Biochemist: The target is the Tol-pal system protein YbgF from Gemmatimonadota, with this sequence: MRGDLRTELLSVQQQLVSVQELTGQSQQRLTELRSRIESRGQQADQGVAAPAGGAPVGPSGNPAGPGPDQMYDLSLQQYRRGSLSTARLGFREFLRVFPTHERAPDALFYIGESFEQSAPDSAAAVYDQVVKTYPKSPRAPSALYKQGVLAEQHGDKALARTFYSRVIAGYPRSPEADLARQNQQRLRP

The starting design is a 67-residue minibinder: SIEEEELKREMALLESLASTLRKIMAKLLANSEISKSKSFRLNYKALQGYQKVQQNIDIVKRLMAKI

Structure prediction before any mutation:
């Protein structure tokens, strides 16, 4: 049983890496396709659209300290390395300094995820905060869905079904609603 | 057109990836013997992957509508 489980988990990890790579390659091809299609449509109007420049201000060009994107990216890097306490500090500072930034819901969501392993009750509370504070963000259905997953992992199928129903009712066109419907179906007697 | 065929190819790939991710997440949740912490980390990665796949599907749909 545990030997079979370990092999299965390693296979899942390999599949996830492969899916991530294929998804990134697809995203790159779609960016190029979008450029080609939009350029073809613009040939009737005007010439080359200059790229926005995306001029990274360069690391040395930051006049007052890290901008919001750098602060967010550093925090996310810590999260991905497993330095979860450090990541939470960074995301909380991001939320304090840039409370209305478009990534504010993402930052709060990652704080929730950082708690799932060590403090599931705290994770659930933060996810509830995401739903209440940012109900129109794409992170809201994600947070609500994760509350269902946490309940299911705790063995509380009834509570899990309640959260999945809320995802479906409140966010019916979200990717999370697809997953919630699948989980509802799986949890049916 | 060439772009239409490329978009169809991307859609087929993305739908296959979405299906794979749905199966992984269902398997991780259904298996009561998986450590809660390991199941959580793998579900987290799968959910993020699913969201990115769905974003790419939305892009394909929008581009197909333009051609």
């Amino acid at each position: 049983m545990r030997g079979d489980l370990r092999t299965e988990l390693l296979s899942v990890q390999q599949q996830l890496v492969s899916v991530q790579e294929l998804t990134g390659q697809s995203q790159q091809r779609l960016t190029e396709l979008r450029s080609r299609i939009e350029s073809r449509g613009q040939q009737a109007d005007q010439g080359v659209a200059a790229p926005a420049g995306g001029a990274p201000v360069g690391p040395s060009g930051n006049p007052a300290g890290p901008g919001p994107d750098q602060m967010y990216d550093l925090s996310l890097q810590q999260y991905r390395r497993g330095s979860l306490s450090t990541a939470r500090l960074g995301f909380r500072e991001f939320l304090r300094v840039f409370p209305t930034h478009e990534r504010a819901p993402d930052a709060l969501f990652y704080i929730g995820e950082s708690f799932e392993q060590s403090a599931p009750d705290s994770a659930a509370a933060v996810y509830d905060q995401v739903v209440k504070t940012y109900p129109k963000s794409p992170r809201a259905p994600s947070a609500l869905y994760k509350q269902g997953v946490l309940a299911e992992q705790h063995g509380d199928k009834a509570l899990a079904r309640t959260f999945y129903s809320r995802v479906i009712a409140g966010y019916p066109r979200s990717p999370e609603a697809d997953l919630a419907r699948q989980n509802q179906q799986r949890l049916r007697p | 057109s060439i772009e239409e065929e490329e978009l169809k190819r991307e859609m087929a790939l993305l739908e296959s990836l979405a299906s794979t991710l749905r199966k992984i997440m269902a398997k991780l949740l259904a298996n009561s013997e998986i450590s809660k912490s390991k199941s959580f980390r793998l579900n987290y990665k799968a959910l993020q992957g699913y969201q990115k796949v769905q974003q790419n599907i939305d892009i394909v749909k929008r581009l197909m509508a333009k051609i």

How does it sit?

Structural biologist: All structures and binding effects here are computed, not measured. The binder's two helices lie along the target's N-terminal helix, meeting L16, V19, L30, L33 and I37, with salt bridges alongside. They also reach the target's C-terminal region, around Y145 and L179.

Biochemist: What does the replacement K27L do in the binder's first helix?

Structural biologist: It is predicted to leave binding about the same. Lysine forms a salt bridge with the target's E8, whereas leucine only grazes E8 and V12. We keep the starting design.

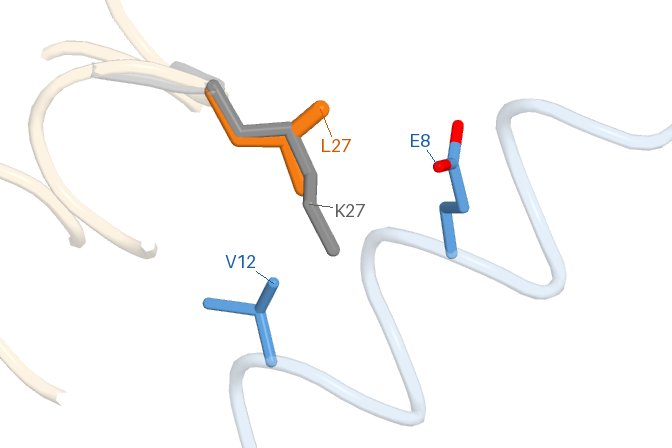
K27L near the target's E8 and V12, with the old side chain gray, the new one orange and target residues blue. Each close-up shows one of several predicted models, with close polar atoms joined by dashes; the text follows the consensus of the predictions, so the two can differ.

Biochemist: And K27A?

Structural biologist: Again, no real change is predicted. Alanine makes no lasting target contact, so both candidates suggest that the bridge to the target's E8 is dispensable.

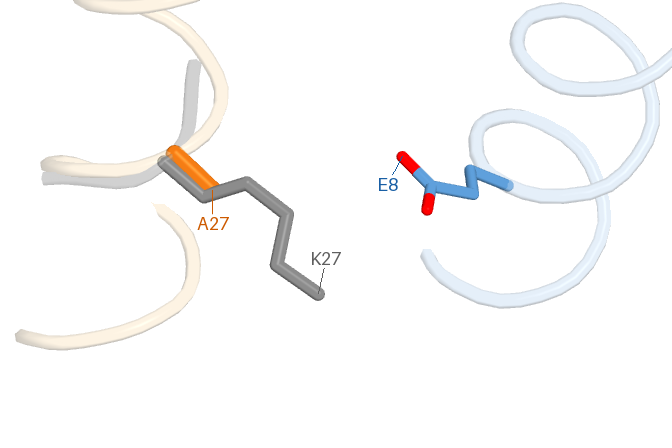
K27A beside the target's E8.

Biochemist: What about I24M, in the same helix?

Structural biologist: This candidate is about as likely to bind, by the model. Methionine keeps isoleucine's contacts with the target's Q15 and L16 and reaches V12, but contacts slip elsewhere. It is not retained.

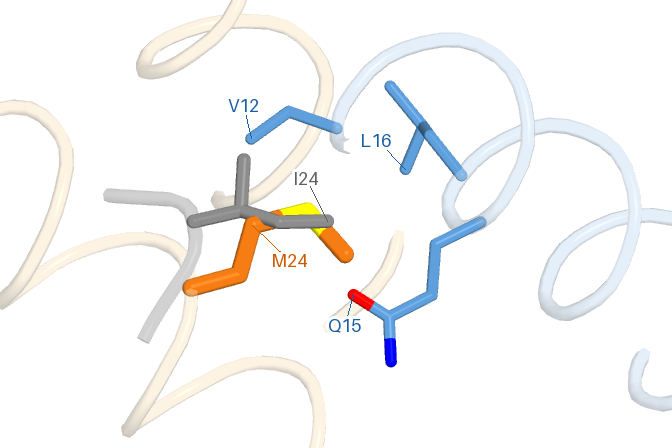
I24M with the target's V12, Q15 and L16.

Biochemist: How does E6K/K66R fare, with a replacement in each helix?

Structural biologist: Predicted binding hardly moves. K6 still touches the target's L33, but trades a salt bridge with R36 for a nearby like charge. R66 preserves lysine's bridge to the target's E38. The pair is tolerated but not kept.

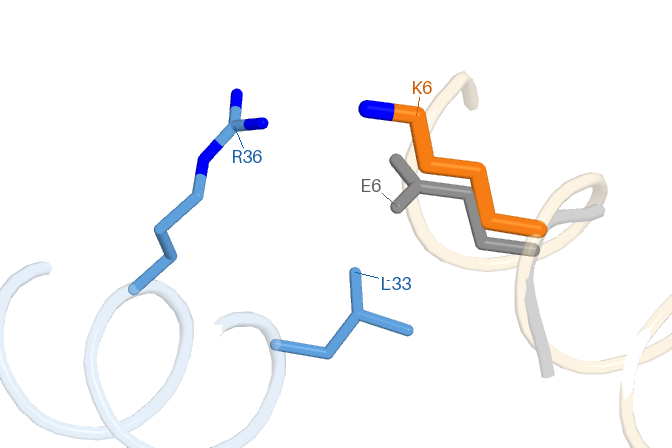
E6K beside the target's L33 and R36.

Biochemist: And E3S/I34V?

Structural biologist: The model finds it no more or less likely to bind. Serine, in the first helix, gives up bridges to the target's R36 and R40 and contact with L33, retaining I37. Valine, in the connecting loop, keeps the target's L5 but loses L9, which the binder's L42 now touches. The starting design stands.

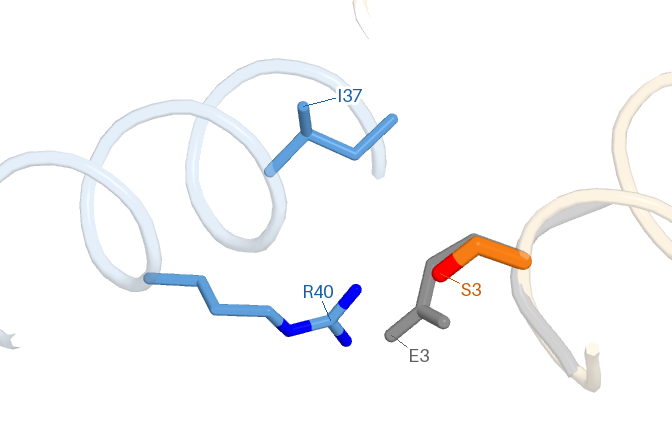
E3S with the target's I37 and R40, the old binder overlaid on the new pose.

Biochemist: What happens with I59E, in the second helix?

Structural biologist: It is predicted to improve binding. Like isoleucine, glutamate rests against the target's L30, but it adds salt bridges to R34 and R103. An acid probably suits this spot, where a hydrophobic patch borders positive charge. This becomes the best design so far.

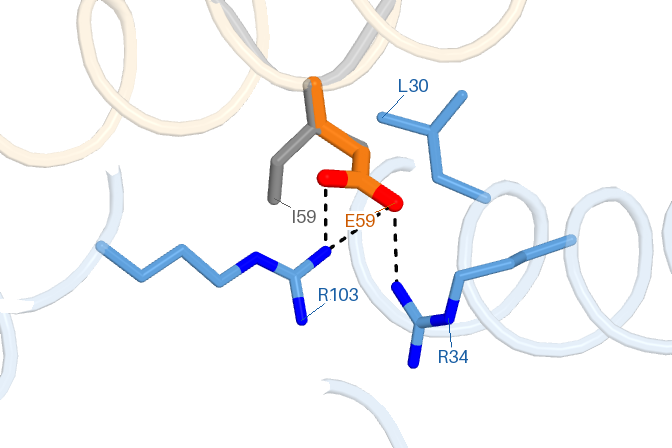
I59E with the target's L30, R34 and R103, the old binder overlaid on the new pose.

Biochemist: Building on that, what does L14N do in the first helix?

Structural biologist: It is predicted to impair binding. Leucine only brushes the target's S26 and L30, and asparagine brushes T23, so direct contacts explain little. The binder shifts, and its L7 leaves the target's L33. Asparagine, a poorer helix former, may unsettle the fold, and it is dropped.

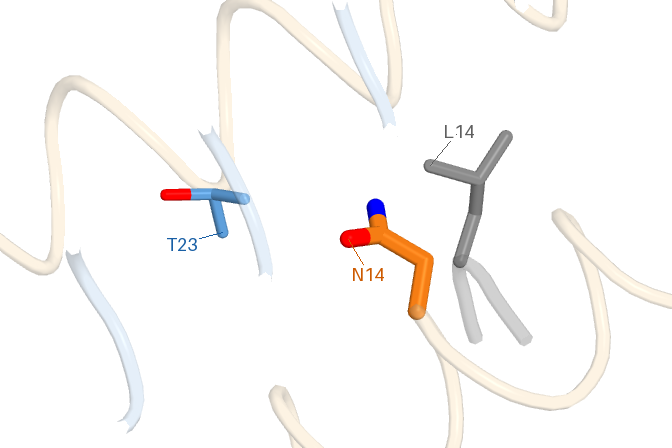
L14N near the target's T23, the old binder overlaid on the new pose.

Biochemist: What about K52A, in the second helix?

Structural biologist: Binding is predicted to stay much as it is. A salt bridge to the target's E113 gives way to a faint touch on T23, so that bridge seems to add little. Lysine stays.

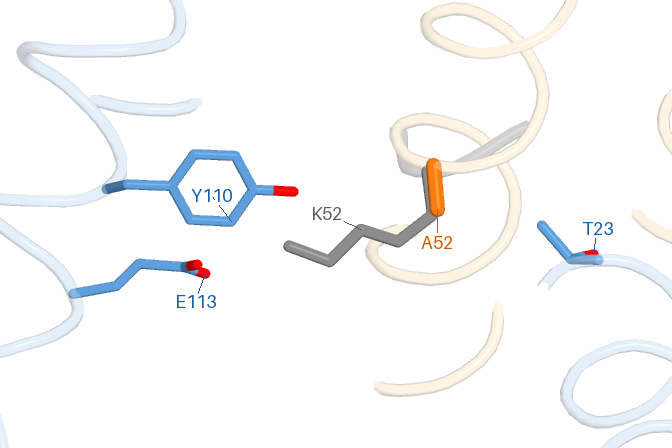
K52A with the target's T23, Y110 and E113.

Biochemist: And K45I/Q51M, in that same helix?

Structural biologist: This candidate is far more likely to bind, by the model. Isoleucine lies against the target's L16, as lysine did. Methionine abandons glutamine's hydrogen bonds to the target's R139 and E176 and settles against L74.

The pose shifts away from the target's V149, Q182 and R186, bringing the binder's M25 to the target's L89, and its L29 to the target's R92 and E93. The more hydrophobic face may favor this middle region, though neither replacement can be credited alone. Both join I59E in the best design so far.

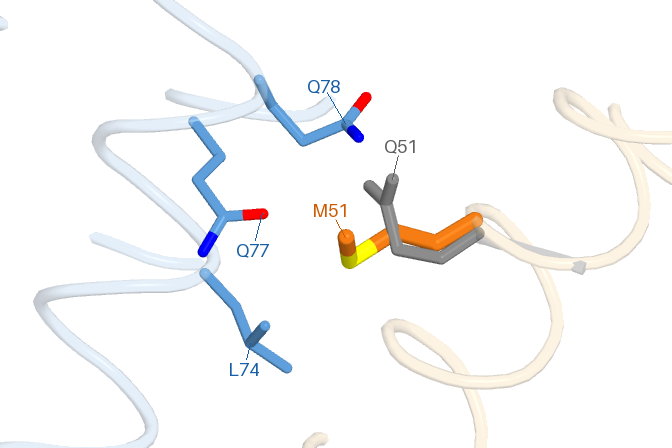
Q51M with the target's L74, Q77 and Q78, the old binder overlaid on the new pose.

Biochemist: From there, what does F40N/N43M do, early in the second helix?

Structural biologist: It is predicted to impair binding severely. The binder's F40 nestles among the target's P66, G67, M71, E93, V97 and F98, while its N43 hydrogen-bonds to E93. Neither new residue holds a stable contact. Losing the ring, the hydrogen bond or both could be responsible, and the pair is discarded.

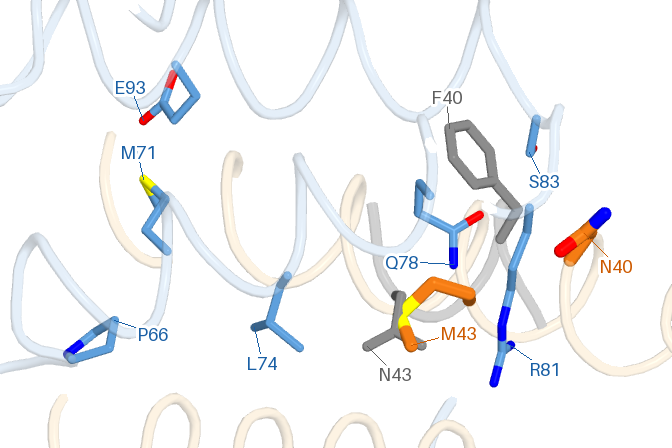
F40N/N43M with target residues including P66, M71, L74 and E93.

Biochemist: How about E6D/F40R?

Structural biologist: By the model, it is much less likely to bind. Aspartate keeps glutamate's contacts with the target's L33 and R36. Arginine leaves phenylalanine's pocket for the target's Q153 as the binder slides back toward the C-terminal region. I suspect that the largely hydrophobic pocket suits neither arginine nor asparagine, although position 40 never changes alone. Neither replacement is kept.

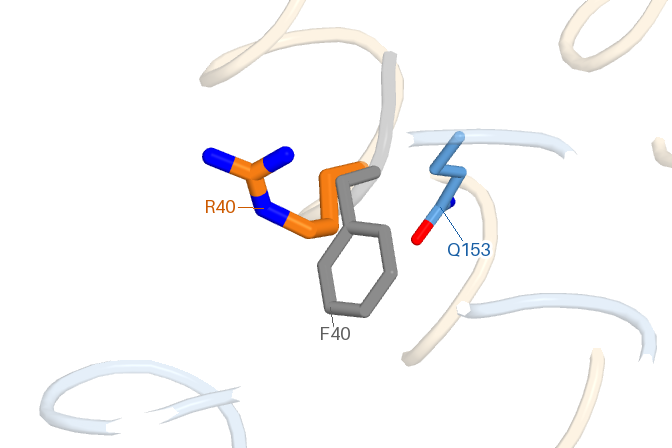
F40R beside the target's Q153, the old binder overlaid on the new pose.

Biochemist: And the neighboring S39R?

Structural biologist: This replacement is predicted to impair binding greatly. Serine hydrogen-bonds to the target's E93 and R96, whereas arginine finds no steady partner, and the binder moves toward the target's Y145 and L179. A long, positive side chain probably fits badly beside R96, so serine stays.

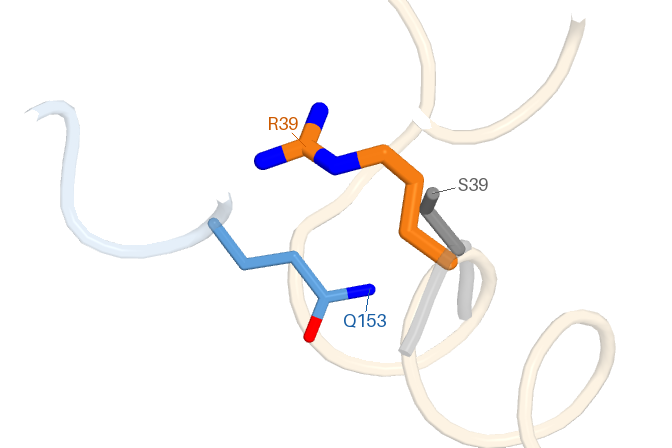
S39R and the target's Q153, the old binder overlaid on the new pose.

Biochemist: What does I67W do at the binder's C terminus?

Structural biologist: It makes little predicted difference to binding. Both side chains lean on the target's I37, and the larger ring gains no new partner. Isoleucine remains.

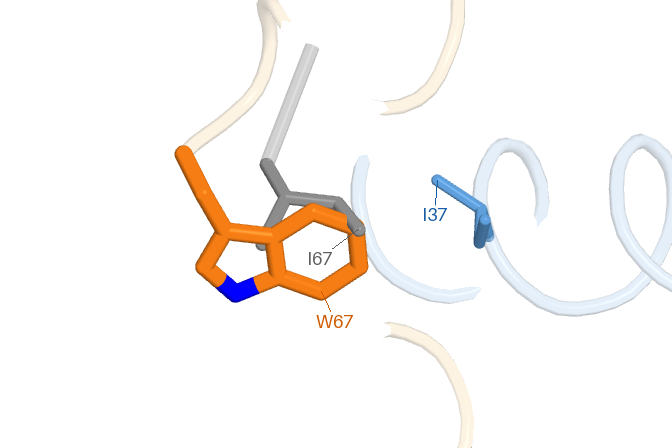
I67W beside the target's I37.

Biochemist: And Y50F, in the second helix?

Structural biologist: That is about equally likely to bind, by the model. The ring still meets the target's Q78 and T86, while the hydrogen bond to T86 disappears. The hydroxyl therefore looks optional, though tyrosine is retained.

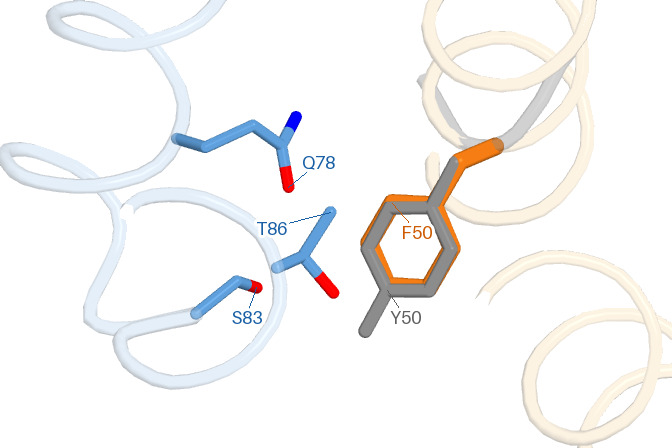
Y50F with the target's Q78, S83 and T86.

Biochemist: What about L63F, farther along?

Structural biologist: Predicted binding is essentially unchanged. Phenylalanine keeps the target's R34 and I37 and exchanges L33 for L30. This patch apparently accepts either hydrophobic side chain, and leucine stays.

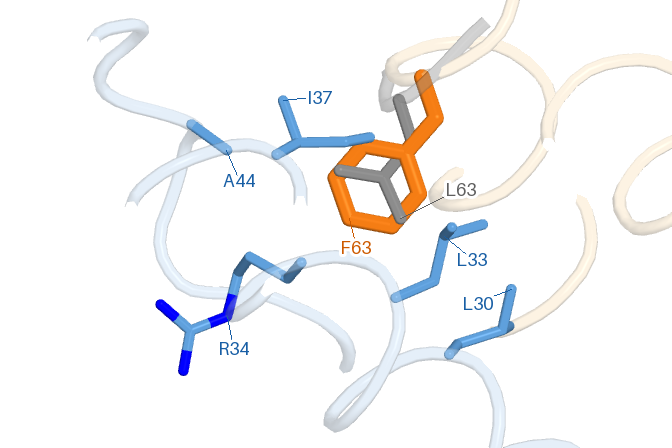
L63F with target residues including L30, L33, R34 and I37.

Biochemist: How does N56Q fare, in the same helix?

Structural biologist: It is predicted neither to improve nor to impair binding appreciably. Both amides hydrogen-bond to the backbone of the target's T23 and touch Q27 and L30. Glutamine adds a bond to Q27's backbone, but neighboring contacts are lost, perhaps offsetting it. We keep asparagine.

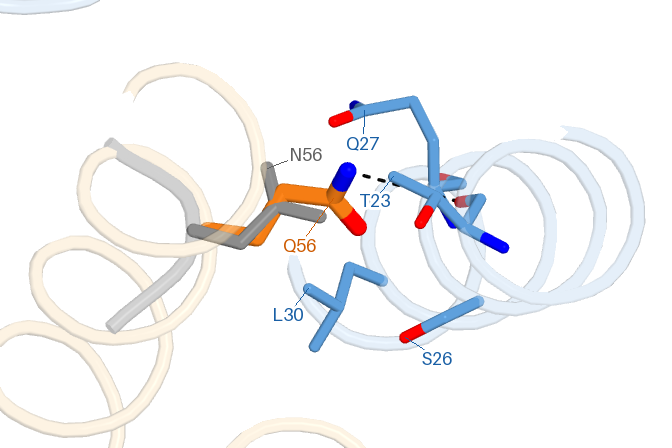
N56Q with the target's T23, S26, Q27 and L30.

Biochemist: And the nearby Q54L?

Structural biologist: The candidate is far less likely to bind, by the model. Glutamine hydrogen-bonds to the target's Q78 and S83 and lies against R81. Leucine cannot make those bonds and has no persistent contact. The pose shifts, releasing the target's L89, R92 and E93, which suggests that this polar anchor helps position the binder. Glutamine stays.

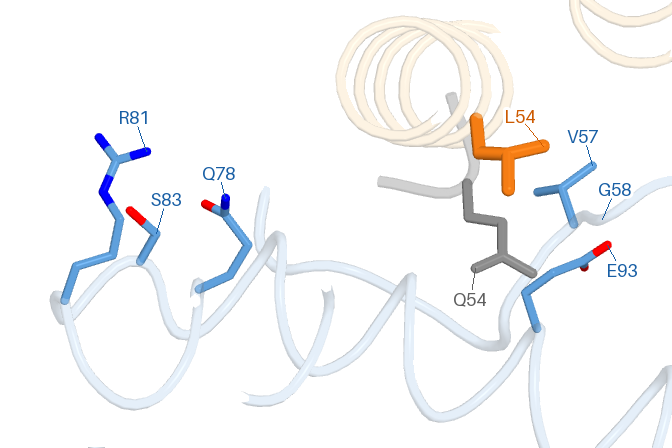
Q54L with target residues including Q78, R81 and S83, the old binder overlaid on the new pose.

Biochemist: What does E10W do in the first helix?

Structural biologist: Binding is predicted to remain similar. Glutamate's hydrogen bond to the target's S26 and salt bridge to R29 give way to tryptophan lying across Q25, S26 and R29. The binder's E6 takes over the bridge, which may compensate. The replacement is not kept.

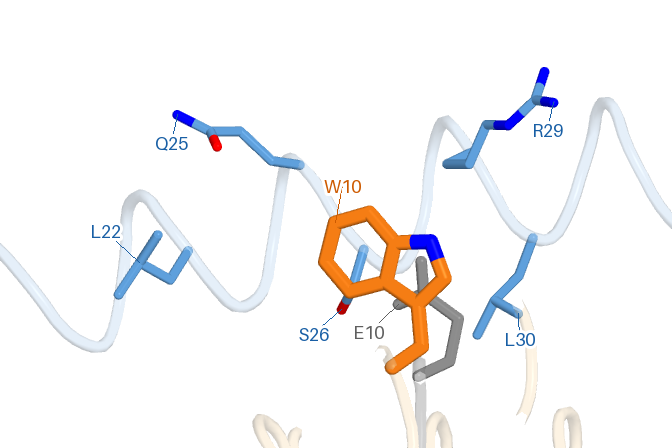
E10W with target residues including Q25, S26 and R29.

Biochemist: Which design comes out best overall?

Structural biologist: The one carrying K45I/Q51M/I59E, which is far more likely to bind than the start, by the model, and has a confidently predicted interface: SIEEEELKREMALLESLASTLRKIMAKLLANSEISKSKSFRLNYIALQGYMKVQQNIDEVKRLMAKI

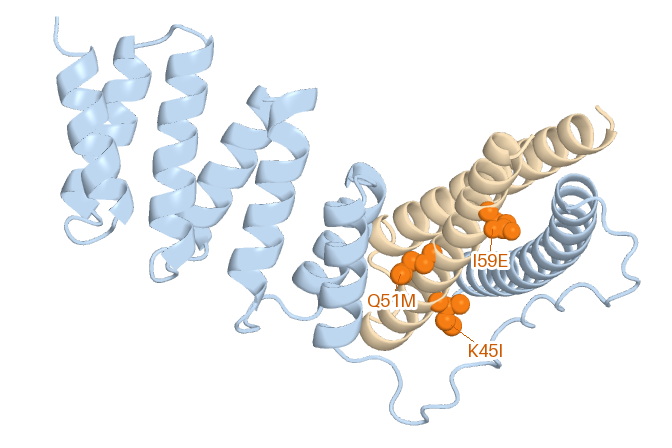
The final complex, with the target pale blue, the binder pale orange and side chains that differ from the start as orange spheres.

Biochemist: So what does this target want from a binder?

Structural biologist: The predictions favor a hydrophobic face along the target's N-terminal helix, with an acid at binder position 59 beside the target's R34. They also favor engaging the target's middle region, with hydrophobic I45 and M51, supported only as a pair, against the target's L16 and L74.

That pose appears to rest on the binder's small, polar S39 by the target's E93 and R96, and on its Q54 hydrogen-bonding to the target's Q78 and S83. The binder's aromatic F40, in the pocket around the target's M71 and F98, probably matters too, as may its N43, although neither is changed alone.

The model disfavors arginine at binder position 39, leucine at 54, asparagine at 14 and, probably, polar or charged residues at 40. Salt bridges from positions 3, 6, 10 and 27 look negotiable, and extra bulk at 63 or 67 brings no predicted gain.